# Nanobody variants against D-ribose pyranase

Target, D-ribose pyranase: MLKTGILNPQILSLLSRVRHTNTIVIADRGFPFWSMIETIDISLIDDMPKVLDVLRAIREQSIFGKAWMAQEFLENNSQTIVDSFATAFERISLAHEPHEQFKKRVPHAIGLIRTGETIQYANIILESA

Starting nanobody, numbered sequentially along the chain: EVQLVESGGGLVQPGGSLRLSCAASGRTSWVLSMAWYRQAPGKGRELVAGITSNGYTRYADSVKGRFTISRDNAKNTLYLQMNSLRPEDTAVYYCVATFNYFPGLSDWENPENAYWGQGTLVTVSS

The two are predicted to dock like this:
Amino acid sequence: MLKTGILNPQILSLLSRVRHTNTIVIADRGFPFWSMIETIDISLIDDMPKVLDVLRAIREQSIFGKAWMAQEFLENNSQTIVDSFATAFERISLAHEPHEQFKKRVPHAIGLIRTGETIQYANIILESA
Amino acid sequence: EVQLVESGGGLVQPGGSLRLSCAASGRTSWVLSMAWYRQAPGKGRELVAGITSNGYTRYADSVKGRFTISRDNAKNTLYLQMNSLRPEDTAVYYCVATFNYFPGLSDWENPENAYWGQGTLVTVSS
């Protein structure tokens, strides 16, 4: 039995396949389904799990250098929410771009982890260092 | 959109100090990172220091230990305290802001979609 870290076997499999410049997605509950990439749906109910729970867990297991989120995240959420996400990135660089441009990156990801997150536009694309 | 106005530049003797200020207005609640750049006569623009909204700071090697970047989120103001000034610090200093989160120096090498002030001149000479 694993003693610490991620227990979900599909997420562990995804992370073990990540290589330099590969991307993965952490998605909120409502983000579209993308039939061409592996989707690991771990949503149970609203806000279980949250996007930041997943971000913190995978950041401890893998090294990421860049991230993207939608600019609409800034437009539709309180300063408190925006700051909590920035804090969770620590030293990972984060760019904001229009949601339509953000979505064009998703087909190039090697996997997507679906959460129960209810915060609007809370989807994150992470690029491996 | 964000507007940035620098102040506090001037003439100072070597070894002296100055404090630069940058007042931000507009969509300041979205500004996740700010920085100071400088451009010496006949030279390119270079990053001096950067700061994130949550307090991560980074400095160019040439200014470490002498300059301190800080940010007052309540006043939407960025500061640069410059101590032990040298003639090579003579430049126009620019305030820069972005909606992106840039915790490291390399993030600032090509800061696309950044907002820039008009600059304030610092002259260090006897």
């Amino acid at each position: 039995m694993l003693k610490t870290g991620i227990l979900n076997p599909q997420i562990l499999s995804l992370l073990s396949r990540v290589r330099h410049t590969n991307t993965i997605v952490i998605a909120d509950r409502g983000f579209p389904f993308w039939s061409m990439i592996e989707t690991i749906d771990i949503s149970l109910i609203d806000d279980m799990p949250k996007v930041l729970d997943v971000l913190r867990a995978i950041r401890e297991q893998s090294i990421f250098g860049k991230a993207w989120m939608a600019q609409e995240f800034l437009e539709n959420n309180s300063q408190t929410i925006v700051d909590s996400f920035a804090t969770a990135f620590e030293r990972i660089s984060l760019a904001h771009e229009p949601h339509e441009q953000f979505k064009k990156r998703v087909p190039h990801a090697i996997g997507l982890i679906r959460t129960g997150e209810t915060i609007q536009y809370a989807n994150i694309i992470l690029e491996s260092a | 959109e964000v507007q940035l106005v620098e102040s506090g530049g001037g003439l100072v003797q070597p070894g002296g100090s100055l404090r630069l200020s940058c007042a931000a207005s507009g969509r300041t609640s979205w500004v996740l990172s700010m920085a100071w750049y400088r451009q010496a006569p006949g030279k390119g623009r270079e990053l001096v220091a950067g700061i994130t909204s949550n307090g991560y700071t980074r400095y160019a090697d040439s200014v470490k230990g002498r300059f301190t970047i800080s940010r007052d989120n309540a006043k939407n103001t960025l500061y640069l305290q410059m101590n032990s000034l040298r003639p090579e610090d003579t430049a126009v200093y620019y305030c820069v802001a972005t909606f992106n989160y840039f915790p490291g120096l390399s993030d600032w090498e090509n800061p696309e979609n950044a907002y820039w002030g008009q600059g304030t001149l610092v002259t260090v000479s006897s």

All structures and changes in binding described here come from prediction, not measurement.

## The CDR3 loop and its neighbours

The first variant carries Asn54→Tyr/Asn100→Ile, and its predicted hold on the target is far looser. In the starting binder, Asn54 of CDR2 grazes target Ala86 and Thr87, while Asn100 of CDR3 rests against target Ala95 and hydrogen-bonds to the His96 backbone. Isoleucine's side chain cannot make that bond, but the variant has no reliable pose and neither swap can be singled out. The start remains the incumbent, the best design so far and the base for the next variant.

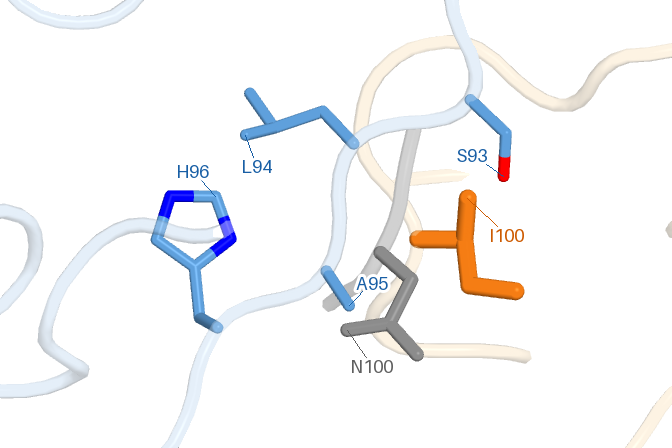
Asn100→Ile beside target Ala95 and His96, with the old side chain gray, the new one orange and target residues blue. These views use one predicted model apiece and draw its polar contacts as dashes; the text counts only contacts that most of the models share.

The computed binding outcome for Pro103→Ser, against the incumbent, is a large loss. Pro103 in CDR3 lies against target Arg91, Ile92 and Ser93, and with serine the binder cannot be placed with confidence. Proline probably supplies both a nonpolar surface and a rigid backbone, and it stays.

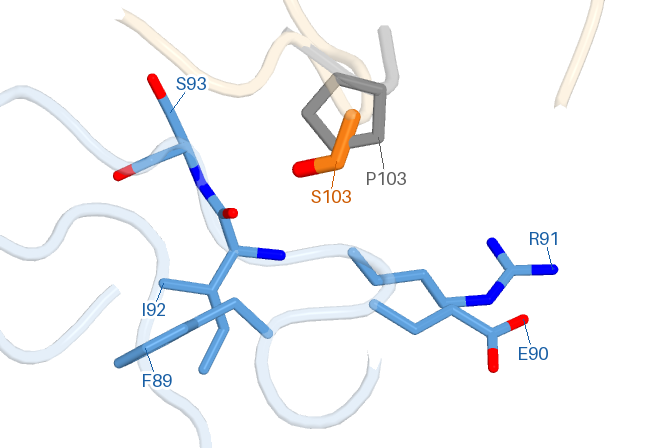
Pro103→Ser beside target Arg91, Ile92 and Ser93.

Asn100→Phe/Tyr101→His is predicted to impair binding severely and is dropped. The binder's Tyr101 nestles among target Ala86, Phe89, Glu90, Ile92 and Leu94, hydrogen-bonds to the Glu90 backbone, and pairs its own backbone with that of Leu94. No dependable pose emerges. Histidine may fill this site poorly, and phenylalanine lacks the amide that Asn100 uses to bond.

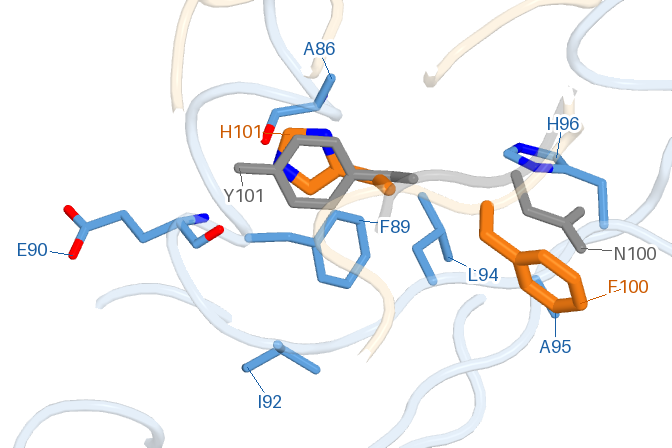
Asn100→Phe/Tyr101→His with target Phe89, Glu90, Leu94 and His96.

With Gly104→Arg, the modelled hold is tighter. Glycine at this CDR3 position makes no steady contact, whereas arginine hydrogen-bonds to target Ser93 and the backbone of target Gly65. A long hydrogen-bond donor seems to reach polar groups that glycine cannot. This variant becomes the incumbent.

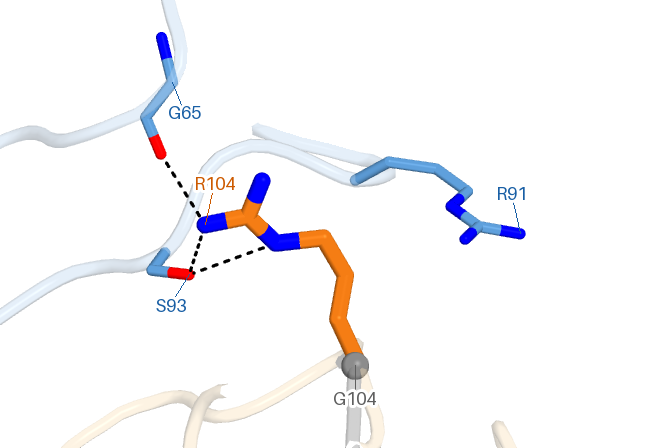
Gly104→Arg with target Gly65, Arg91 and Ser93.

## CDR1 and CDR2 alongside CDR3

For Trp30→Ser/Pro103→Ile, the predicted outcome is a large loss, and the incumbent stands. Trp30 in CDR1 covers target Gln71, Leu74 and Glu75, a helical patch too broad for serine. Isoleucine, meanwhile, gives up the proline ring next to target Arg91, Ile92 and Ser93. Either could matter, and there is no trustworthy pose to inspect.

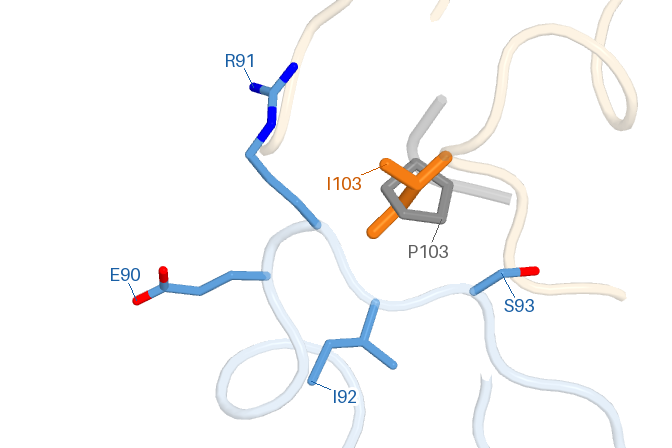
Pro103→Ile beside target Arg91, Ile92 and Ser93.

Ser53→Asp/Arg104→Leu is expected to impair binding greatly, so neither swap is kept. Ser53 in CDR2 only brushes target Asp83, and aspartate there brings two negative charges together. Leu104 leans on target Arg91 but forfeits the bonds to Gly65 and Ser93. Repulsion and lost bonds are both plausible causes.

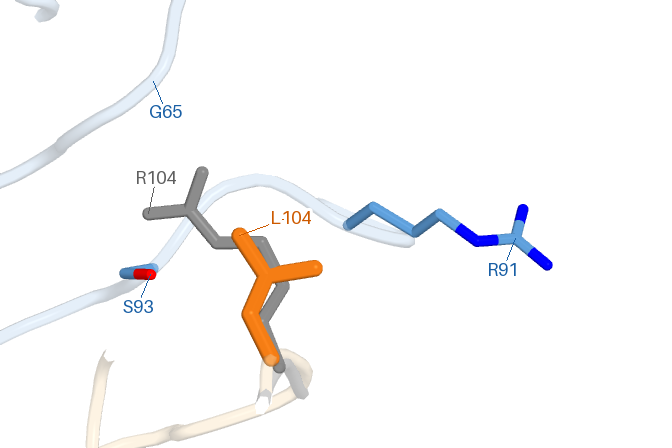
Arg104→Leu with target Gly65, Arg91 and Ser93.

After Arg58→Asn, the computed hold is tighter. Arg58 in CDR2 sits close to target Arg91, positive against positive, while neutral asparagine just skims it. The binder's Pro103 also gains a backbone hydrogen bond to Arg91, which suggests that easing the repulsion lets that residue settle against CDR3. Asn58 joins Arg104 in the incumbent.

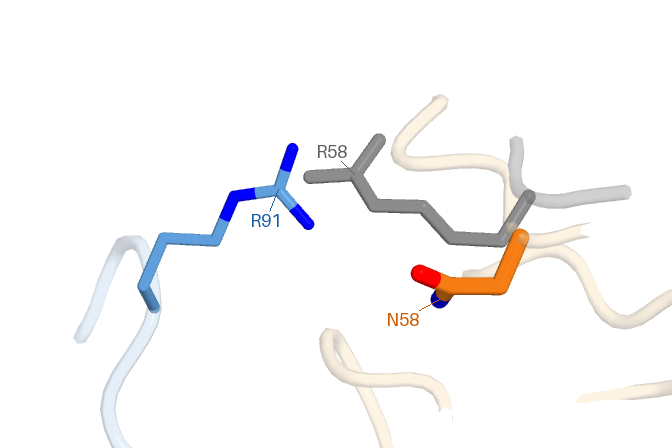
Arg58→Asn beside target Arg91.

The modelled outcome for Ser53→His/Asn100→Ser is a large loss, and the pair is set aside. His53 gains a hydrogen bond to target Asp83. Ser100, however, has only faint contact with target Leu94, Ala95 and His96 and loses the bond to the His96 backbone. Serine may be too short, though a cost from histidine cannot be excluded.

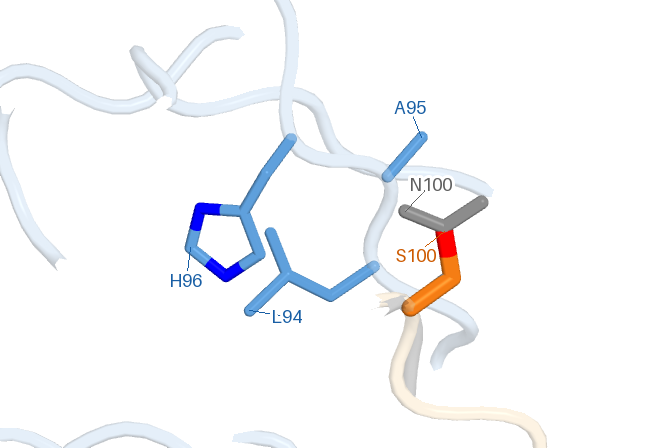
Asn100→Ser with target Leu94, Ala95 and His96.

Pro103→Ala is predicted to be a severe impairment. Alanine keeps the backbone bond and contact with target Arg91 but loses Ile92 and Ser93, and the binder's Phe99 comes away from target Leu74. The ring appears to matter for both its own contacts and the set of the loop, and proline is retained.

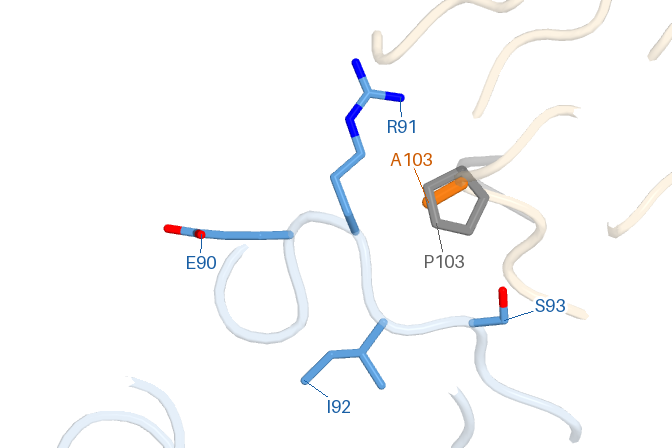
Pro103→Ala beside target Arg91, Ile92 and Ser93.

With Leu32→Gln/Tyr101→Arg, the expected hold is looser, so the incumbent stays. In CDR1, position 32 trades glancing contact with target Val82 and His96 for a place against Leu74, which the binder's Phe99 loses. Arg101 keeps tyrosine's bonds to the backbones of target Ala86, Glu90 and Leu94 and adds one to Ile92, yet fits closely only against Ala86. Hydrogen bonds may not make up for the aromatic ring, although Gln32 could share the blame.

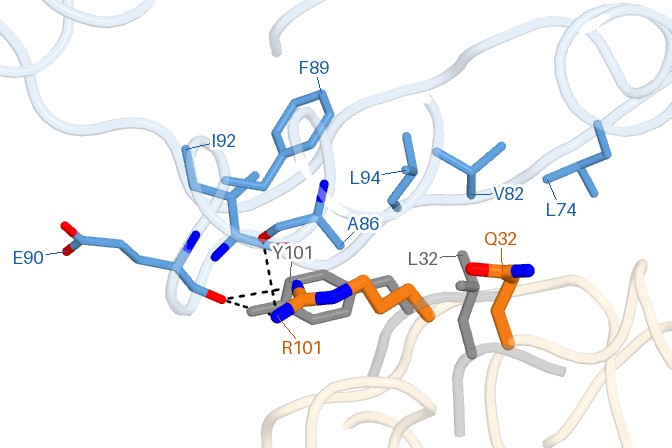
Leu32→Gln/Tyr101→Arg with target Leu74, Ala86, Phe89, Ile92 and Leu94.

Against the incumbent, the computed outcome for Leu32→Val is a wash. Valine meets target Leu74 as the binder's Trp30 leaves it. Binder Arg27 gains a salt bridge and Trp30 a hydrogen bond with target Glu75, and binder Ser53 bonds to target Asp83. The contacts do not explain why these additions bring no net gain, and Leu32 stays.

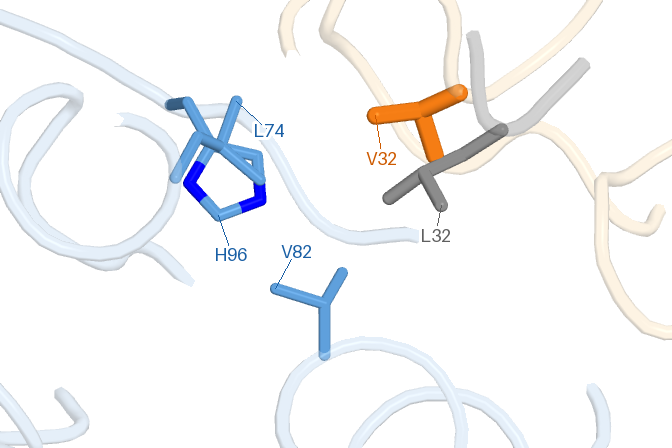
Leu32→Val with target Leu74, Val82 and His96.

## Around the target's Glu90–Ile92 loop

Phe102→Tyr/Arg104→Gln is a predicted improvement and becomes the incumbent. Neither ring at CDR3 position 102 contacts the target steadily. Gln104 exchanges arginine's bonds to target Gly65 and Ser93 for one to the Arg91 backbone. A neutral donor may suit the surroundings of that positive residue better, but the two swaps are not tested apart.

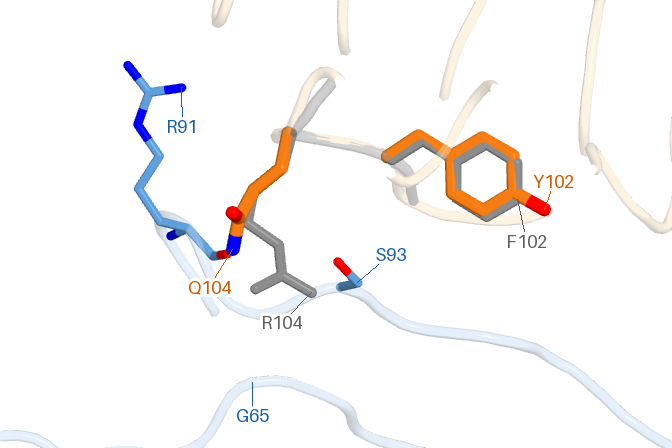
Phe102→Tyr/Arg104→Gln with target Gly65, Arg91 and Ser93.

Pro103→Ile/Gln104→Asp leaves the modelled hold far looser and is discarded. Ile103 touches only target Arg91, without proline's backbone bond, and Asp104 loses glutamine's bond and merely grazes target Ser93. Elsewhere, binder Phe99 gains a backbone bond to target His96, and binder Trp30 leaves target Gln71. The loop probably misses the proline ring, the side-chain donor at 104, or both.

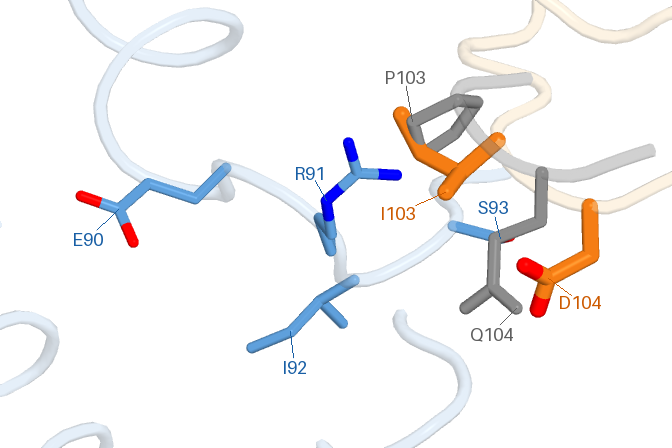
Pro103→Ile/Gln104→Asp beside target Arg91, Ile92 and Ser93.

The predicted binding outcome for Tyr56→Asn is a loss. Tyr56 in CDR2 lies across target Glu90 and Arg91, whereas asparagine scarcely reaches Glu90. A broad ring seems better at covering these long side chains, and tyrosine is kept.

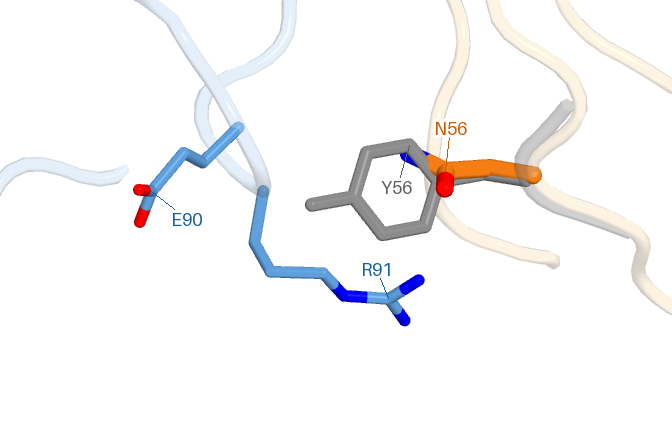
Tyr56→Asn beside target Glu90 and Arg91.

## Along the target's Ser93–His96 strand

Asn100→Leu/Tyr101→Phe is computed to impair binding heavily and is not carried forward. The variant has no credible pose. Both swaps roughly preserve size but remove polar groups: the amide that bonds to the backbone of target His96, and the hydroxyl that bonds to those of Ala86 and Glu90. Shape alone is apparently insufficient at one or both positions.

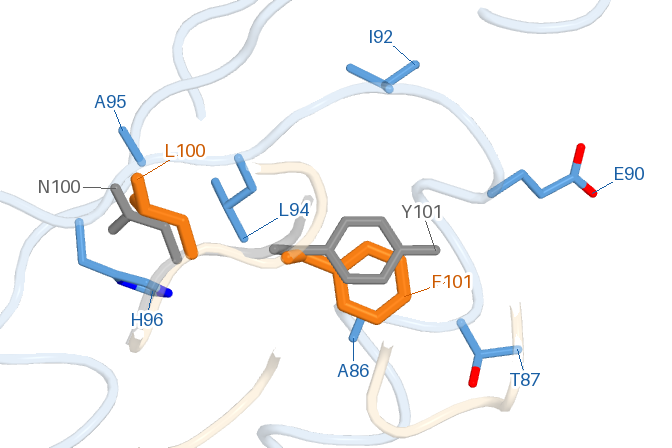
Asn100→Leu/Tyr101→Phe laid onto the incumbent's pose, with target Ala86, Glu90, Leu94 and His96.

With Phe99→Leu/Tyr101→Ser, the predicted hold is far looser, and the incumbent stands. In CDR3, position 99 shifts from target Leu74 to contact and backbone bonds with His96, while Ser101 keeps only its backbone pairing with target Leu94. Binder Asn100 loses its bond to target His96, and binder Pro103 its grip on target Arg91. CDR1 gains contacts with target Leu74 and Glu75, but not enough to compensate. Emptying the tyrosine site is a likely cause, though Leu99 may contribute.

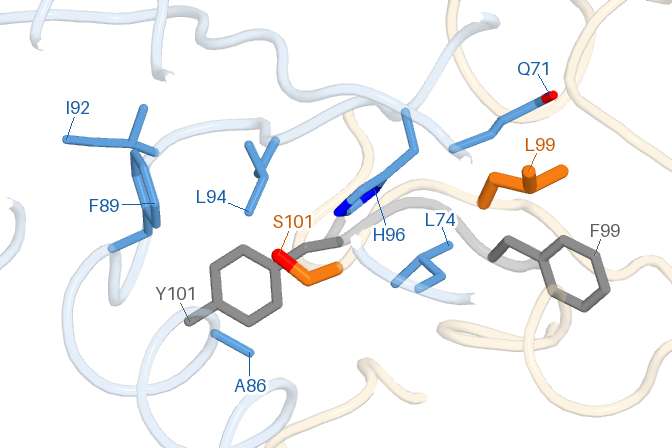
Phe99→Leu/Tyr101→Ser with target Leu74, Phe89, Leu94 and His96.

The modelled outcome for Asn100→Asp is a wash. Aspartate keeps the contact with target Ala95 and the bond to the His96 backbone, and adds another bond to His96. Binder Leu32 meets target Val82 and the binder's Phe99 backbone bonds to target His96, while binder Trp30 leaves target Gln71. A polar side chain of the same shape seems to serve about equally well, and Asn100 stays.

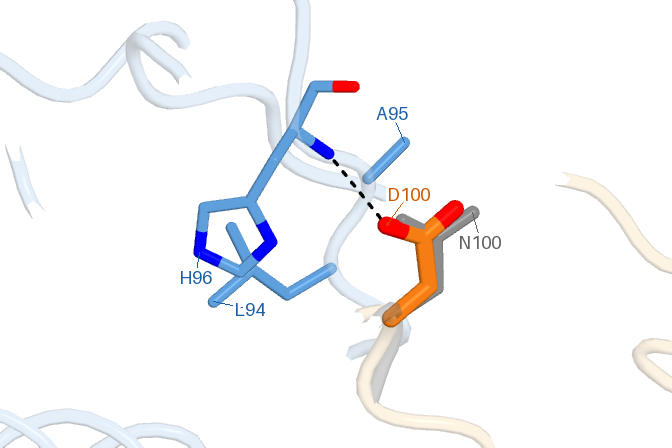
Asn100→Asp with target Leu94, Ala95 and His96.

## The whole interface

The best design overall carries Arg58→Asn/Phe102→Tyr/Gly104→Gln and is predicted to bind far better than the start, with a confidently modelled interface.

Its sequence: EVQLVESGGGLVQPGGSLRLSCAASGRTSWVLSMAWYRQAPGKGRELVAGITSNGYTNYADSVKGRFTISRDNAKNTLYLQMNSLRPEDTAVYYCVATFNYYPQLSDWENPENAYWGQGTLVTVSS

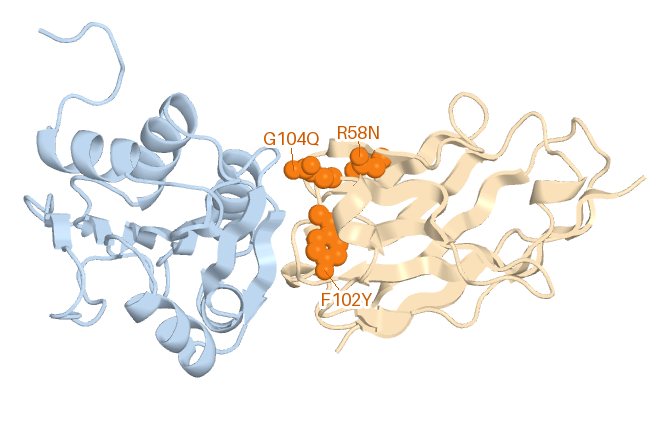
The final complex, with the target pale blue, the binder pale orange and the side chains that differ from the start as orange spheres.

The predictions favor a binder whose CDR3 follows the target from Ala86 to His96, bonding largely to its backbone. Position 101 is best served by tyrosine, with a ring to fill the site and a hydroxyl to anchor it. Position 103 wants proline, and position 100 the polar shape of asparagine or aspartate. At 104, a long hydrogen-bond donor is favored: arginine, or glutamine as tested together with Tyr102.

Around this core, the predictions favor a broad ring at binder position 56, over target Glu90 and Arg91, and neutral asparagine over arginine at 58. Binder Trp30 and Phe99 cover the helix at target Leu74, and binder Asp107 and Asn113 bond to target Ser93 and His96 respectively, though none of these four is varied alone.

The clearest things to avoid are replacing Pro103, shrinking Tyr56 and placing a positive charge at 58 beside target Arg91. Paired swaps also argue, less directly, against hydrophobic or shorter side chains at 100, any tested substitute for Tyr101, and an acid at 53 facing target Asp83. Extra hydrogen bonds alone do not ensure better predicted binding, particularly when close packing is lost.